# An antibody Fv against an anti-sigma factor antagonist

How does a binder grip a surface where greasy and charged side chains lie side by side? The site on this anti-sigma factor antagonist, from a Planctomycetota bacterium, is largely helical and mixes leucines and valines with lysine, arginine and glutamate. An antibody must cover the hydrocarbon without stranding the charges.

Target sequence: MAELFRTQPVEGSHERYELSLSGRIYADSAPALKEHLIGLADKGLKQLLVDGSELEQIDSSGLNVFVHLLKKIRPEGGKIVFYGLNDNIRRVFSITKLETVMGVEADRAAAAGSLGS

Starting Fv: VH: DVQLQESGPSLVKPSQTLSLTCSVTGDSIKDKALSWIRKFPGNRLEYMGYVALADFTVYNPSLKSRISITRDTSKNQYYLDLNSVTTEDTATYYCANGGGNYWGQGTLVTVSA VL: DIVLTQSPATLSVTPGNSVSLSCRASQSIRNKLHWYQQKSHESPRLLIKFASTLESGIPSRFSGSGSGTDFTLSINSVETEDFGMYFCQQEYNEHLTFGGGTKLEIK

Predicted structure:
């Protein structure tokens, strides 16, 4: 079975995680992703670096997961930044204004830099 | 095919609330984004705020708590409320979609005693 | 807020000549810069997205370049329909801002 998402902490931090997405994130997989990410937020996640380089497609159900996470972490200064998105997904981020409320960068170095210190 | 149209009063008195409607035809506003922008006399544009996916709303800090942007998907409309207006709020008000490629025609609102 | 400074404030040009309009950001905004045109009594019209991507339906005489803090909108062989206001707008962070505009007028 293809693994749709995987998370790991970033170098000794319990506040910054990297999430890798692959394949297609739709209504059937969005609940599991939401439960996982909200669970990490309950344990102190404040910064999420999202590797979308293998992400083929995501719909509004999948995108709403990240909006819910942002609403939970933003009051404590939390941030979400994506990198490696294909052109179609970047277009969706632009027209939905997700690009302005979350970070979207070309590569991991730029994305990590946008999270700051 | 997609069209946006602003509607509301053209004259509002100081201290009142300015309420505008953006009506959308040719596409559903469900899961879409919309922005409110205004143009002052003298051709200065100000991004007032926007609603992103899942009703995530961002407002211009200079408008503080005076602004509210909402929507009703059953009517396919977005709304702008701006409280406690002054003559400095006199402007042409526009709604625009999330991509910025569809704009309403704009509506001039004058704030005057 | 990210301040966008457009120059010149007014640019007079004879149709057929080419022009360049400048937009300078107060900090790096990478390529998150858009260009709009607004003619008298019309709504703004998106010309260029993300510094250099031409919007569908916009004539190829328009082009954009730049990244970081310095951006340019170029119009090759200005036509009479091109006169009006030009605005840059940044989308780098959630607090979106416009530049002050450049008026392109007939010489």
């Amino acid at each position: 079975m293809a693994e749709l998402f995987r998370t790991q902490p970033v170098e000794g931090s319990h506040e910054r995680y990297e999430l890798s997405l692959s394949g297609r994130i739709y209504a059937d997989s969005a609940p599991a992703l939401k439960e996982h990410l909200i669970g990490l937020a309950d344990k102190g996640l404040k910064q999420l670096l999202v590797d979308g380089s293998e992400l083929e497609q995501i719909d509004s159900s999948g995108l709403n997961v990240f909006v819910h996470l942002l609403k939970k972490i933003r009051p404590e200064g939390g941030k979400i930044v994506f990198y490696g998105l294909n052109d179609n997904i970047r277009r969706v981020f632009s027209i939905t204004k997700l690009e302005t409320v979350m970070g979207v960068e070309a590569d991991r170095a730029a994305a990590a830099g946008s999270l700051g210190s | 095919d997609v069209q946006l149209q602003e509607s509301g009063p053209s004259l509002v008195k100081p201290s009142q609330t300015l309420s505008l409607t953006c009506s959308v035809t040719g596409d559903s506003i469900k899961d879409k984004a919309l922005s409110w922008i205004r143009k002052f006399p003298g051709n200065r544009l100000e991004y007032m705020g926007y609603v992103a996916l899942a009703d995530f709303t961002v407002y211009n800090p200079s408008l503080k708590s005076r602004i509210s942007i909402t929507r009703d998907t059953s009517k396919n409309q977005y709304y702008l409320d701006l409280n406690s207006v002054t003559t400095e709020d006199t402007a042409t008000y526009y709604c625009a979609n999330g991509g910025g490629n569809y704009w309403g025609q704009g509506t001039l609102v004058t704030v005057s005693a | 807020d990210i301040v966008l400074t457009q120059s010149p404030a007014t640019l007079s040009v004879t149709p057929g000549n080419s022009v360049s309009l400048s937009c300078r950001a107060s900090q790096s905004i990478r390529n998150k810069l858009h260009w709009y045109q607004q003619k008298s009594h019309e709504s703004p019209r998106l010309l260029i997205k993300f510094a250099s991507t031409l919007e569908s339906g916009i004539p190829s005489r328009f082009s954009g370049s730049g990244s970081g803090t310095d951006f340019t909108l170029s119009i090759n062989s200005v036509e009479t329909e091109d006169f009006g206001m030009y605005f840059c707008q940044q989308e780098y962070n959630e607090h979106l801002t416009f530049g002050g505009g450049t008026k392109l007028e007939i010489k």

All structures here are computed, and every verdict on binding comes from those models, not from measurement. Binder residues are marked HC (heavy chain) or LC (light chain), and unmarked residues belong to the target. Numbering runs sequentially along each chain, without an antibody numbering scheme. Each variant is built on the running best and compared with it.

## The HC loops and the LC contact with Glu99

HC Ala54, in CDR-H2, rests against Val67 and hydrogen-bonds to Lys71 through its backbone. What happens with HC A54N? The substitution is predicted to boost binding, and this variant becomes the running best. HC Asn54 keeps the backbone bond and now lies against Asn64, a polar neighbour that probably suits its amide.

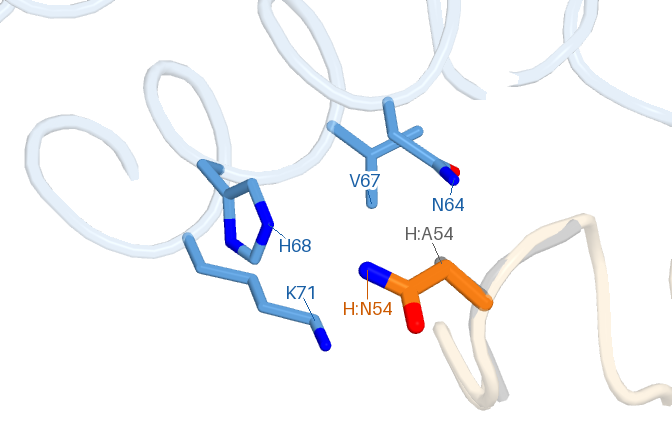
HC A54N beside Asn64, Val67, His68 and Lys71, with the old side chain gray, the new one orange and target residues blue. These views use one predicted model apiece and draw its polar contacts as dashes; the text follows the consensus of the predictions, so the two can differ.

HC Ala33 touches Thr96 and Lys97, HC Tyr50 touches Lys97 and Val101 and hydrogen-bonds to Thr100, and the HC Gly98 backbone bonds to Lys97. How do HC A33W, Y50T and G98W fare together? They are predicted to diminish binding sharply. The model cannot place the complex reliably. Two tryptophans may crowd Lys97, but this variant cannot single out a cause.

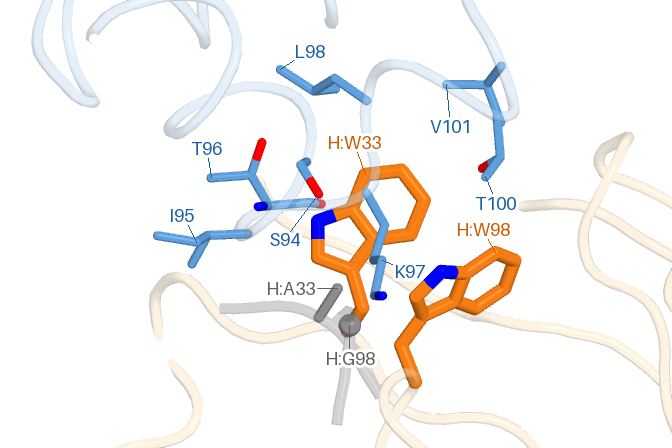
HC A33W and G98W near Thr96, Lys97 and Thr100.

LC Lys32 forms a salt bridge with Glu99, bonds to the Val104 backbone and sits near the like-charged Arg90. Does LC K32R change matters? Predicted binding is essentially unchanged. Arginine keeps the salt bridge and the Arg90 neighbour, and trades the Val104 bond for packing against Glu99. Either cation seems to serve.

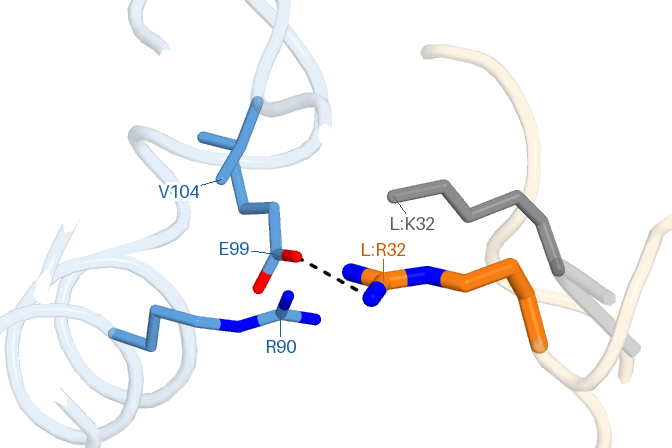
LC K32R with Arg90, Glu99 and Val104.

HC Asp31 hydrogen-bonds to Ser60, and HC Ser35 grazes Lys97. HC Leu53 nestles against Leu63, Val67, Thr96 and Leu98, with a backbone bond to Thr96. What follows from combining HC D31E, S35F and L53E? The trio is predicted to diminish binding greatly, and no dependable docking emerges. Burying a carboxylate among leucines is usually costly, though the other two substitutions could share the blame.

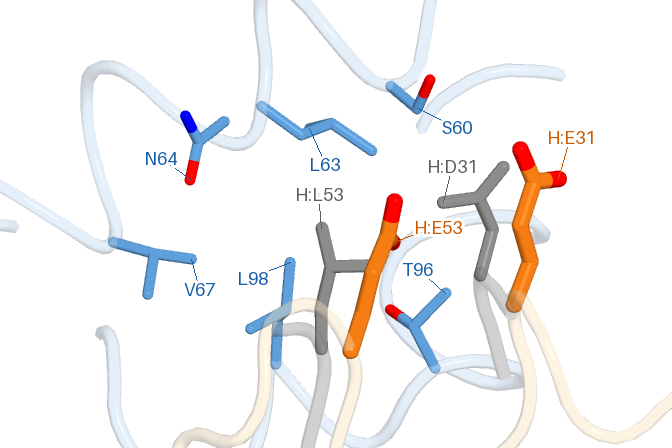
HC L53E and D31E among Ser60, Leu63, Val67 and Leu98.

## CDR-H2 position 56 and the surrounding rim

The ring of HC Phe56 spans Val67, Leu70, Lys71, Arg74 and Val101. What does HC F56T do? A steep fall in binding is predicted. Threonine only brushes these residues and misses Leu70, while HC Asn54 loses its packing on Asn64. The patch, including the hydrocarbon stems of Lys71 and Arg74, apparently needs a broad side chain.

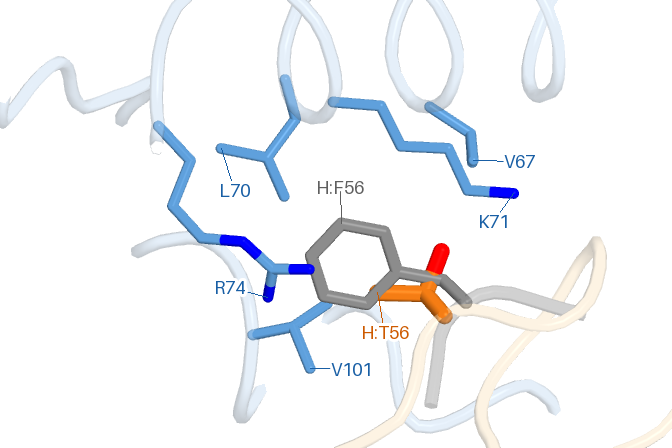
HC F56T facing Val67, Leu70, Lys71, Arg74 and Val101.

LC Glu91 lies against Thr100, close to the like charge of Glu99. How does the shorter acid of LC E91D compare? Binding is predicted to hold steady. Aspartate keeps the Thr100 contact and escapes Glu99, but LC Lys32 loses its Val104 bond and LC Phe50 leaves Glu99. The gain and losses may cancel.

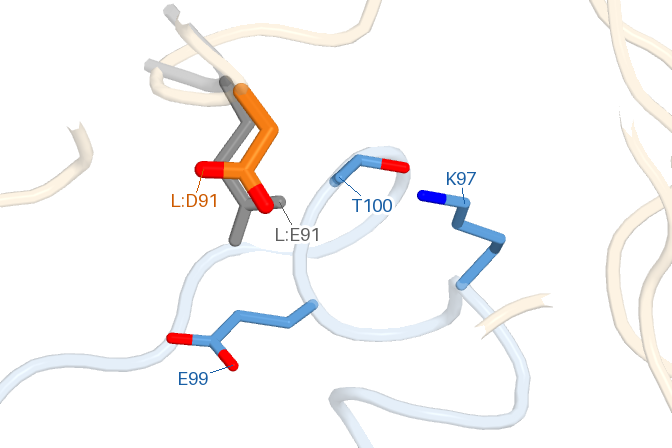
LC E91D near Lys97, Glu99 and Thr100.

LC Phe50, in CDR-L2, leans on Glu99. What is the effect of LC F50V? The prediction scarcely moves. Valine makes no lasting contact with the target, which suggests that the ring contributes little.

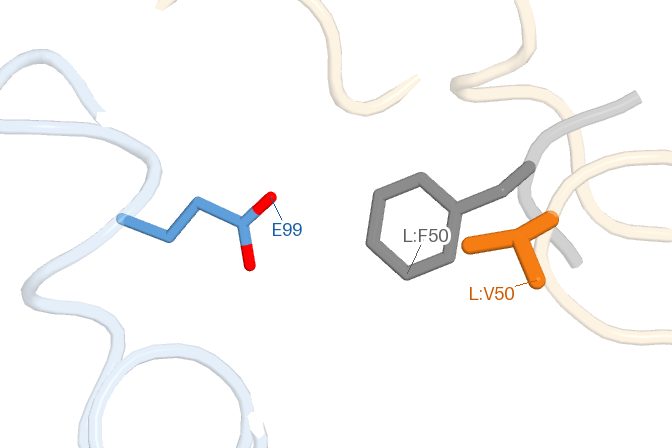
LC F50V beside Glu99.

HC Asp31 both touches Ser60 and hydrogen-bonds to it. What about HC D31M alone? It is predicted to diminish binding. Methionine retains the contact but not the hydrogen bond, and HC Leu53 slips off Val67. The serine hydroxyl likely prefers a polar partner.

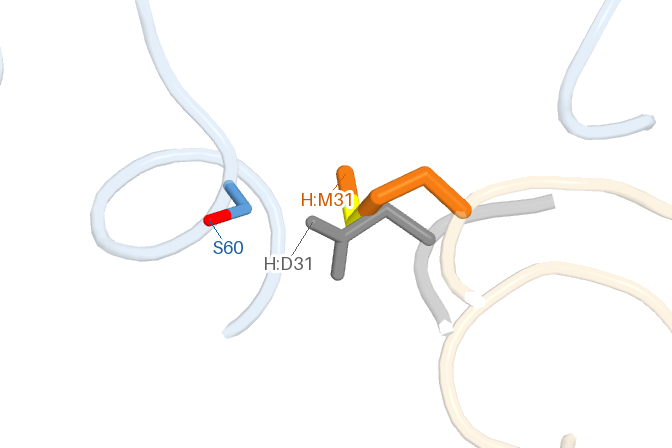
HC D31M beside Ser60.

## Around Lys97

HC Tyr50 covers Lys97 and Val101 and bonds to Thr100. How does HC Y50N turn out? Predicted binding stays about level. Asparagine hardly reaches Lys97, and HC Tyr47 and HC Ala52 lose their contacts with that lysine. However, HC Leu53 and HC Asn54 make new contacts with Asn64, so a rearrangement may compensate.

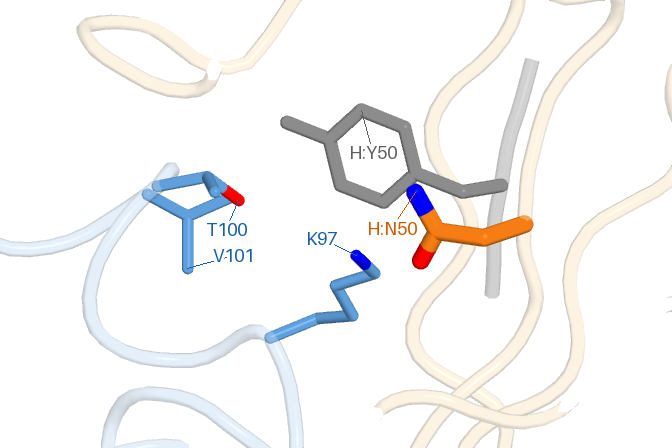
HC Y50N with Lys97, Thr100 and Val101.

HC Gly98, in CDR-H3, meets Lys97 through a backbone hydrogen bond. What does HC G98W do by itself? It is predicted to diminish binding severely, leaving no trustworthy model of the complex. There is probably no room for an indole, or the loop needs glycine's flexibility. This substitution alone could account for the earlier result with two tryptophans.

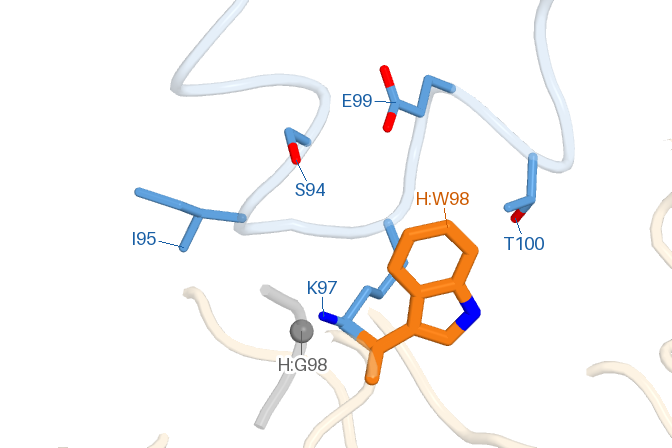
HC G98W near Ser94, Ile95, Lys97 and Glu99.

## CDR-H2 along the helical face

HC Phe56 lies across the patch from Val67 to Arg74 and Val101. What comes of adding a hydroxyl with HC F56Y? This is predicted to boost binding, and the variant takes over as the running best. Tyrosine keeps most of the ring's packing and adds a hydrogen bond to Arg74, a plausible source of the gain. Meanwhile LC Glu91 replaces HC Tyr50 in bonding to Thr100.

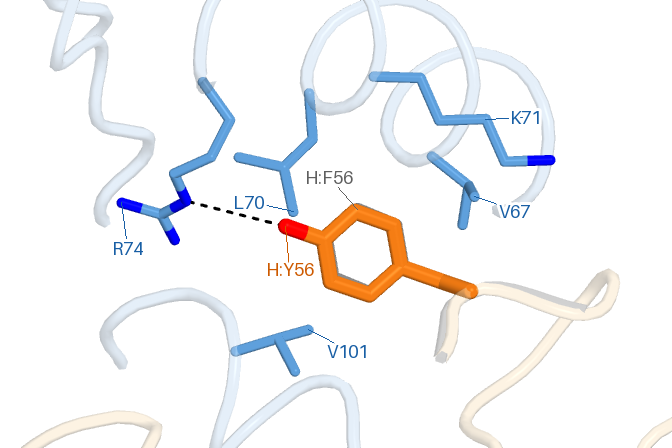
HC F56Y against Val67, Leu70, Lys71, Arg74 and Val101.

HC Ala52 touches only Lys97. How is the extra bulk of HC A52L received? No appreciable change in binding is predicted, so the substitution is not kept. Leucine also reaches Val67 and Val101, but HC Leu53 loses its packing and backbone bond with Thr96, perhaps offsetting the added coverage.

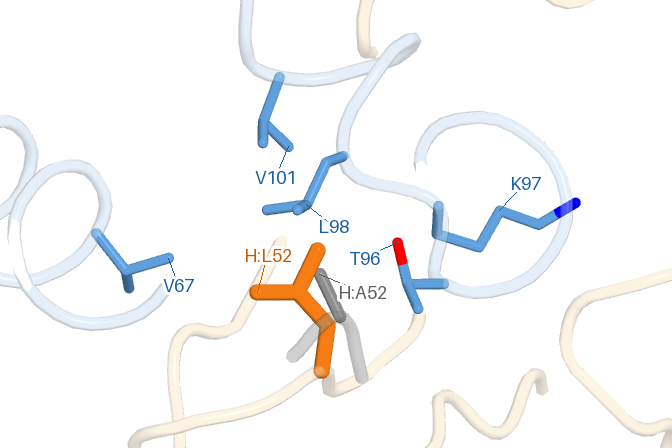
HC A52L among Val67, Lys97 and Val101.

HC Leu53 contacts Leu63, Val67, Thr96 and Leu98. Does its isomer, introduced by HC L53I, behave differently? The swap is predicted to diminish binding. Isoleucine misses Val67, and HC Ala52 comes away from Lys97. Branching nearer the backbone seems to fit less well, so shape appears to matter as well as greasiness.

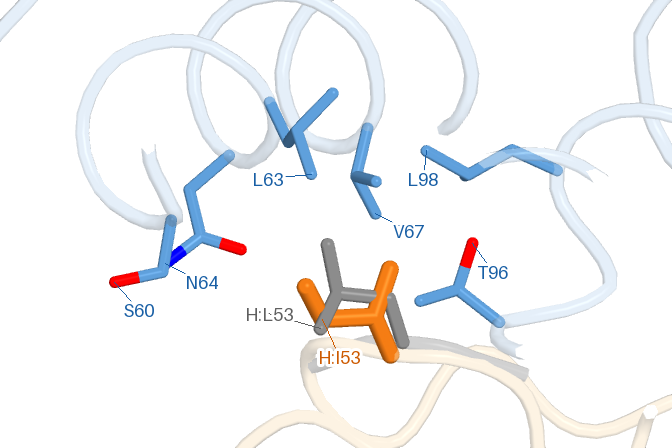
HC L53I near Leu63, Val67, Thr96 and Leu98.

HC Ala52 touches Lys97, HC Tyr56 covers its patch and bonds to Arg74, and HC Thr57 has no stable target contact. What do HC A52L, Y56F and T57P do jointly? The combination is predicted to boost binding, and all three pass into the running best. HC Leu52 meets Lys97 and Val101, while HC Phe56 packs against Arg74 without the hydrogen bond. HC Leu53 and HC Asn54 gain contacts with Asn64, though HC Leu53 gives up Leu63 and its Thr96 bond. HC Pro57 stays clear of the target and might stiffen the loop, but no substitution can be credited individually.

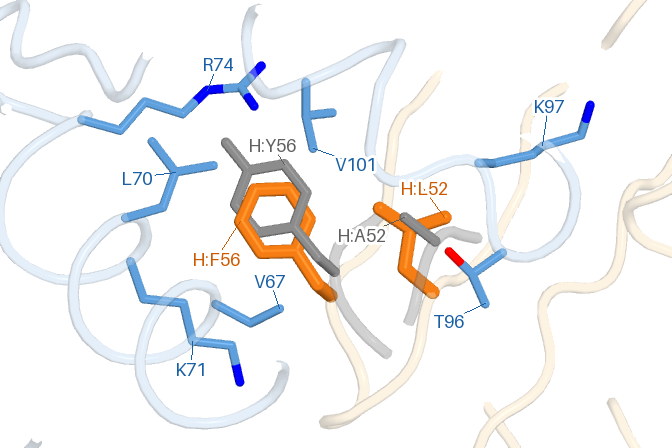
HC Y56F and A52L with Val67, Arg74, Lys97 and Val101.

HC Leu52 now sits against Lys97 and Val101. What happens when HC L52Q puts an amide there? Binding is predicted to drop markedly. Glutamine bonds to the Leu98 backbone but abandons Val101, and HC Asn54 loses a hydrogen bond to Lys71. One new bond probably cannot repay burying a polar group in this greasy spot.

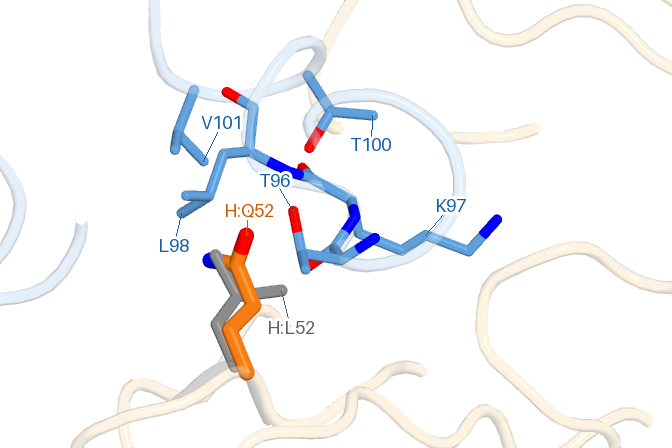
HC L52Q near Lys97, Leu98 and Val101.

## Position 50 in each chain

In the running best, HC Tyr50 rests on Lys97 and bonds to Thr100. How does HC Y50Q fare? It is predicted to diminish binding substantially. Glutamine only skims both residues, LC Glu91 leaves Thr100, and HC Asn54 loses a bond to Lys71. Asparagine was tolerated here earlier, so the ring is not always needed. The remodelled loop may depend on it more, but the contacts do not settle this.

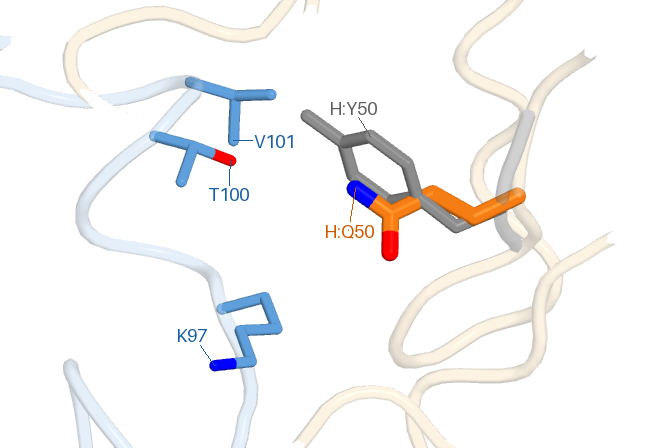
HC Y50Q with Lys97, Thr100 and Val101.

LC Phe50 now just grazes Ser94 and Glu99. What does the larger ring of LC F50W bring? Predicted binding remains much the same. Tryptophan settles against Glu99, while HC Asn54 loses a bond to Lys71. As with valine, side-chain size here seems to matter little.

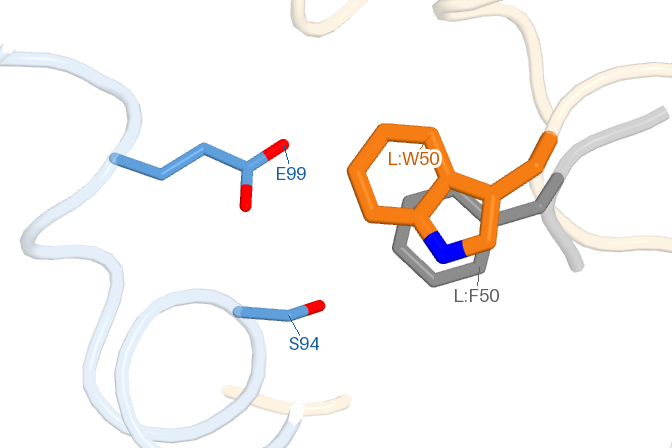
LC F50W beside Ser94 and Glu99.

## What this target wants

The best design overall carries HC A52L, A54N and T57P, with HC Phe56 restored. It is predicted to bind far better than the starting Fv, with a confidently modelled interface.

Final Fv: VH: DVQLQESGPSLVKPSQTLSLTCSVTGDSIKDKALSWIRKFPGNRLEYMGYVLLNDFPVYNPSLKSRISITRDTSKNQYYLDLNSVTTEDTATYYCANGGGNYWGQGTLVTVSA VL: DIVLTQSPATLSVTPGNSVSLSCRASQSIRNKLHWYQQKSHESPRLLIKFASTLESGIPSRFSGSGSGTDFTLSINSVETEDFGMYFCQQEYNEHLTFGGGTKLEIK

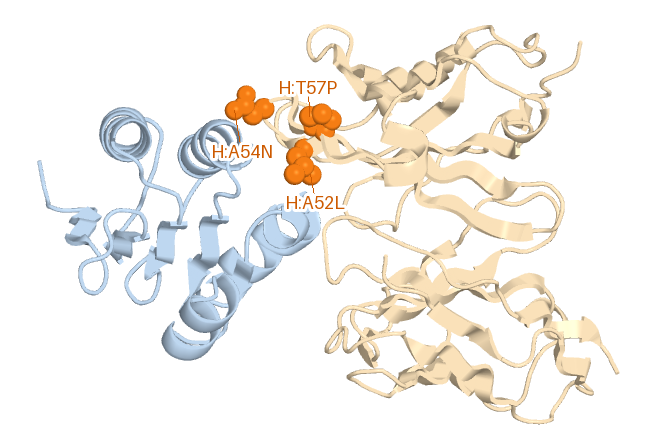
The final complex, with the target pale blue, the binder pale orange and side chains that differ from the start as orange spheres.

The predictions favor an interface anchored by CDR-H2. They call for an aromatic ring at HC 56 over Val67, Leu70, Lys71 and Arg74, leucine at HC 53 by Val67 and Leu98, and asparagine at HC 54 beside Asn64 and Lys71. HC 52 suits a nonpolar side chain, with leucine favored in the company of HC Pro57.

Around Lys97, the models favor keeping HC Gly98 and, in the final loop, HC Tyr50. HC Asp31 supplies a polar partner for Ser60. The light chain provides matching charges: LC Arg30 for Glu105, LC Lys32 for Glu99, LC Glu91 for Lys97 and LC Glu94 for Arg74. The like-charge swaps tried at LC 32 and LC 91 are tolerated, and LC 50 is permissive.

The predictions argue against bulk at HC 98, a small side chain at HC 56, isoleucine at HC 53, methionine at HC 31, and glutamine at HC 50 or HC 52.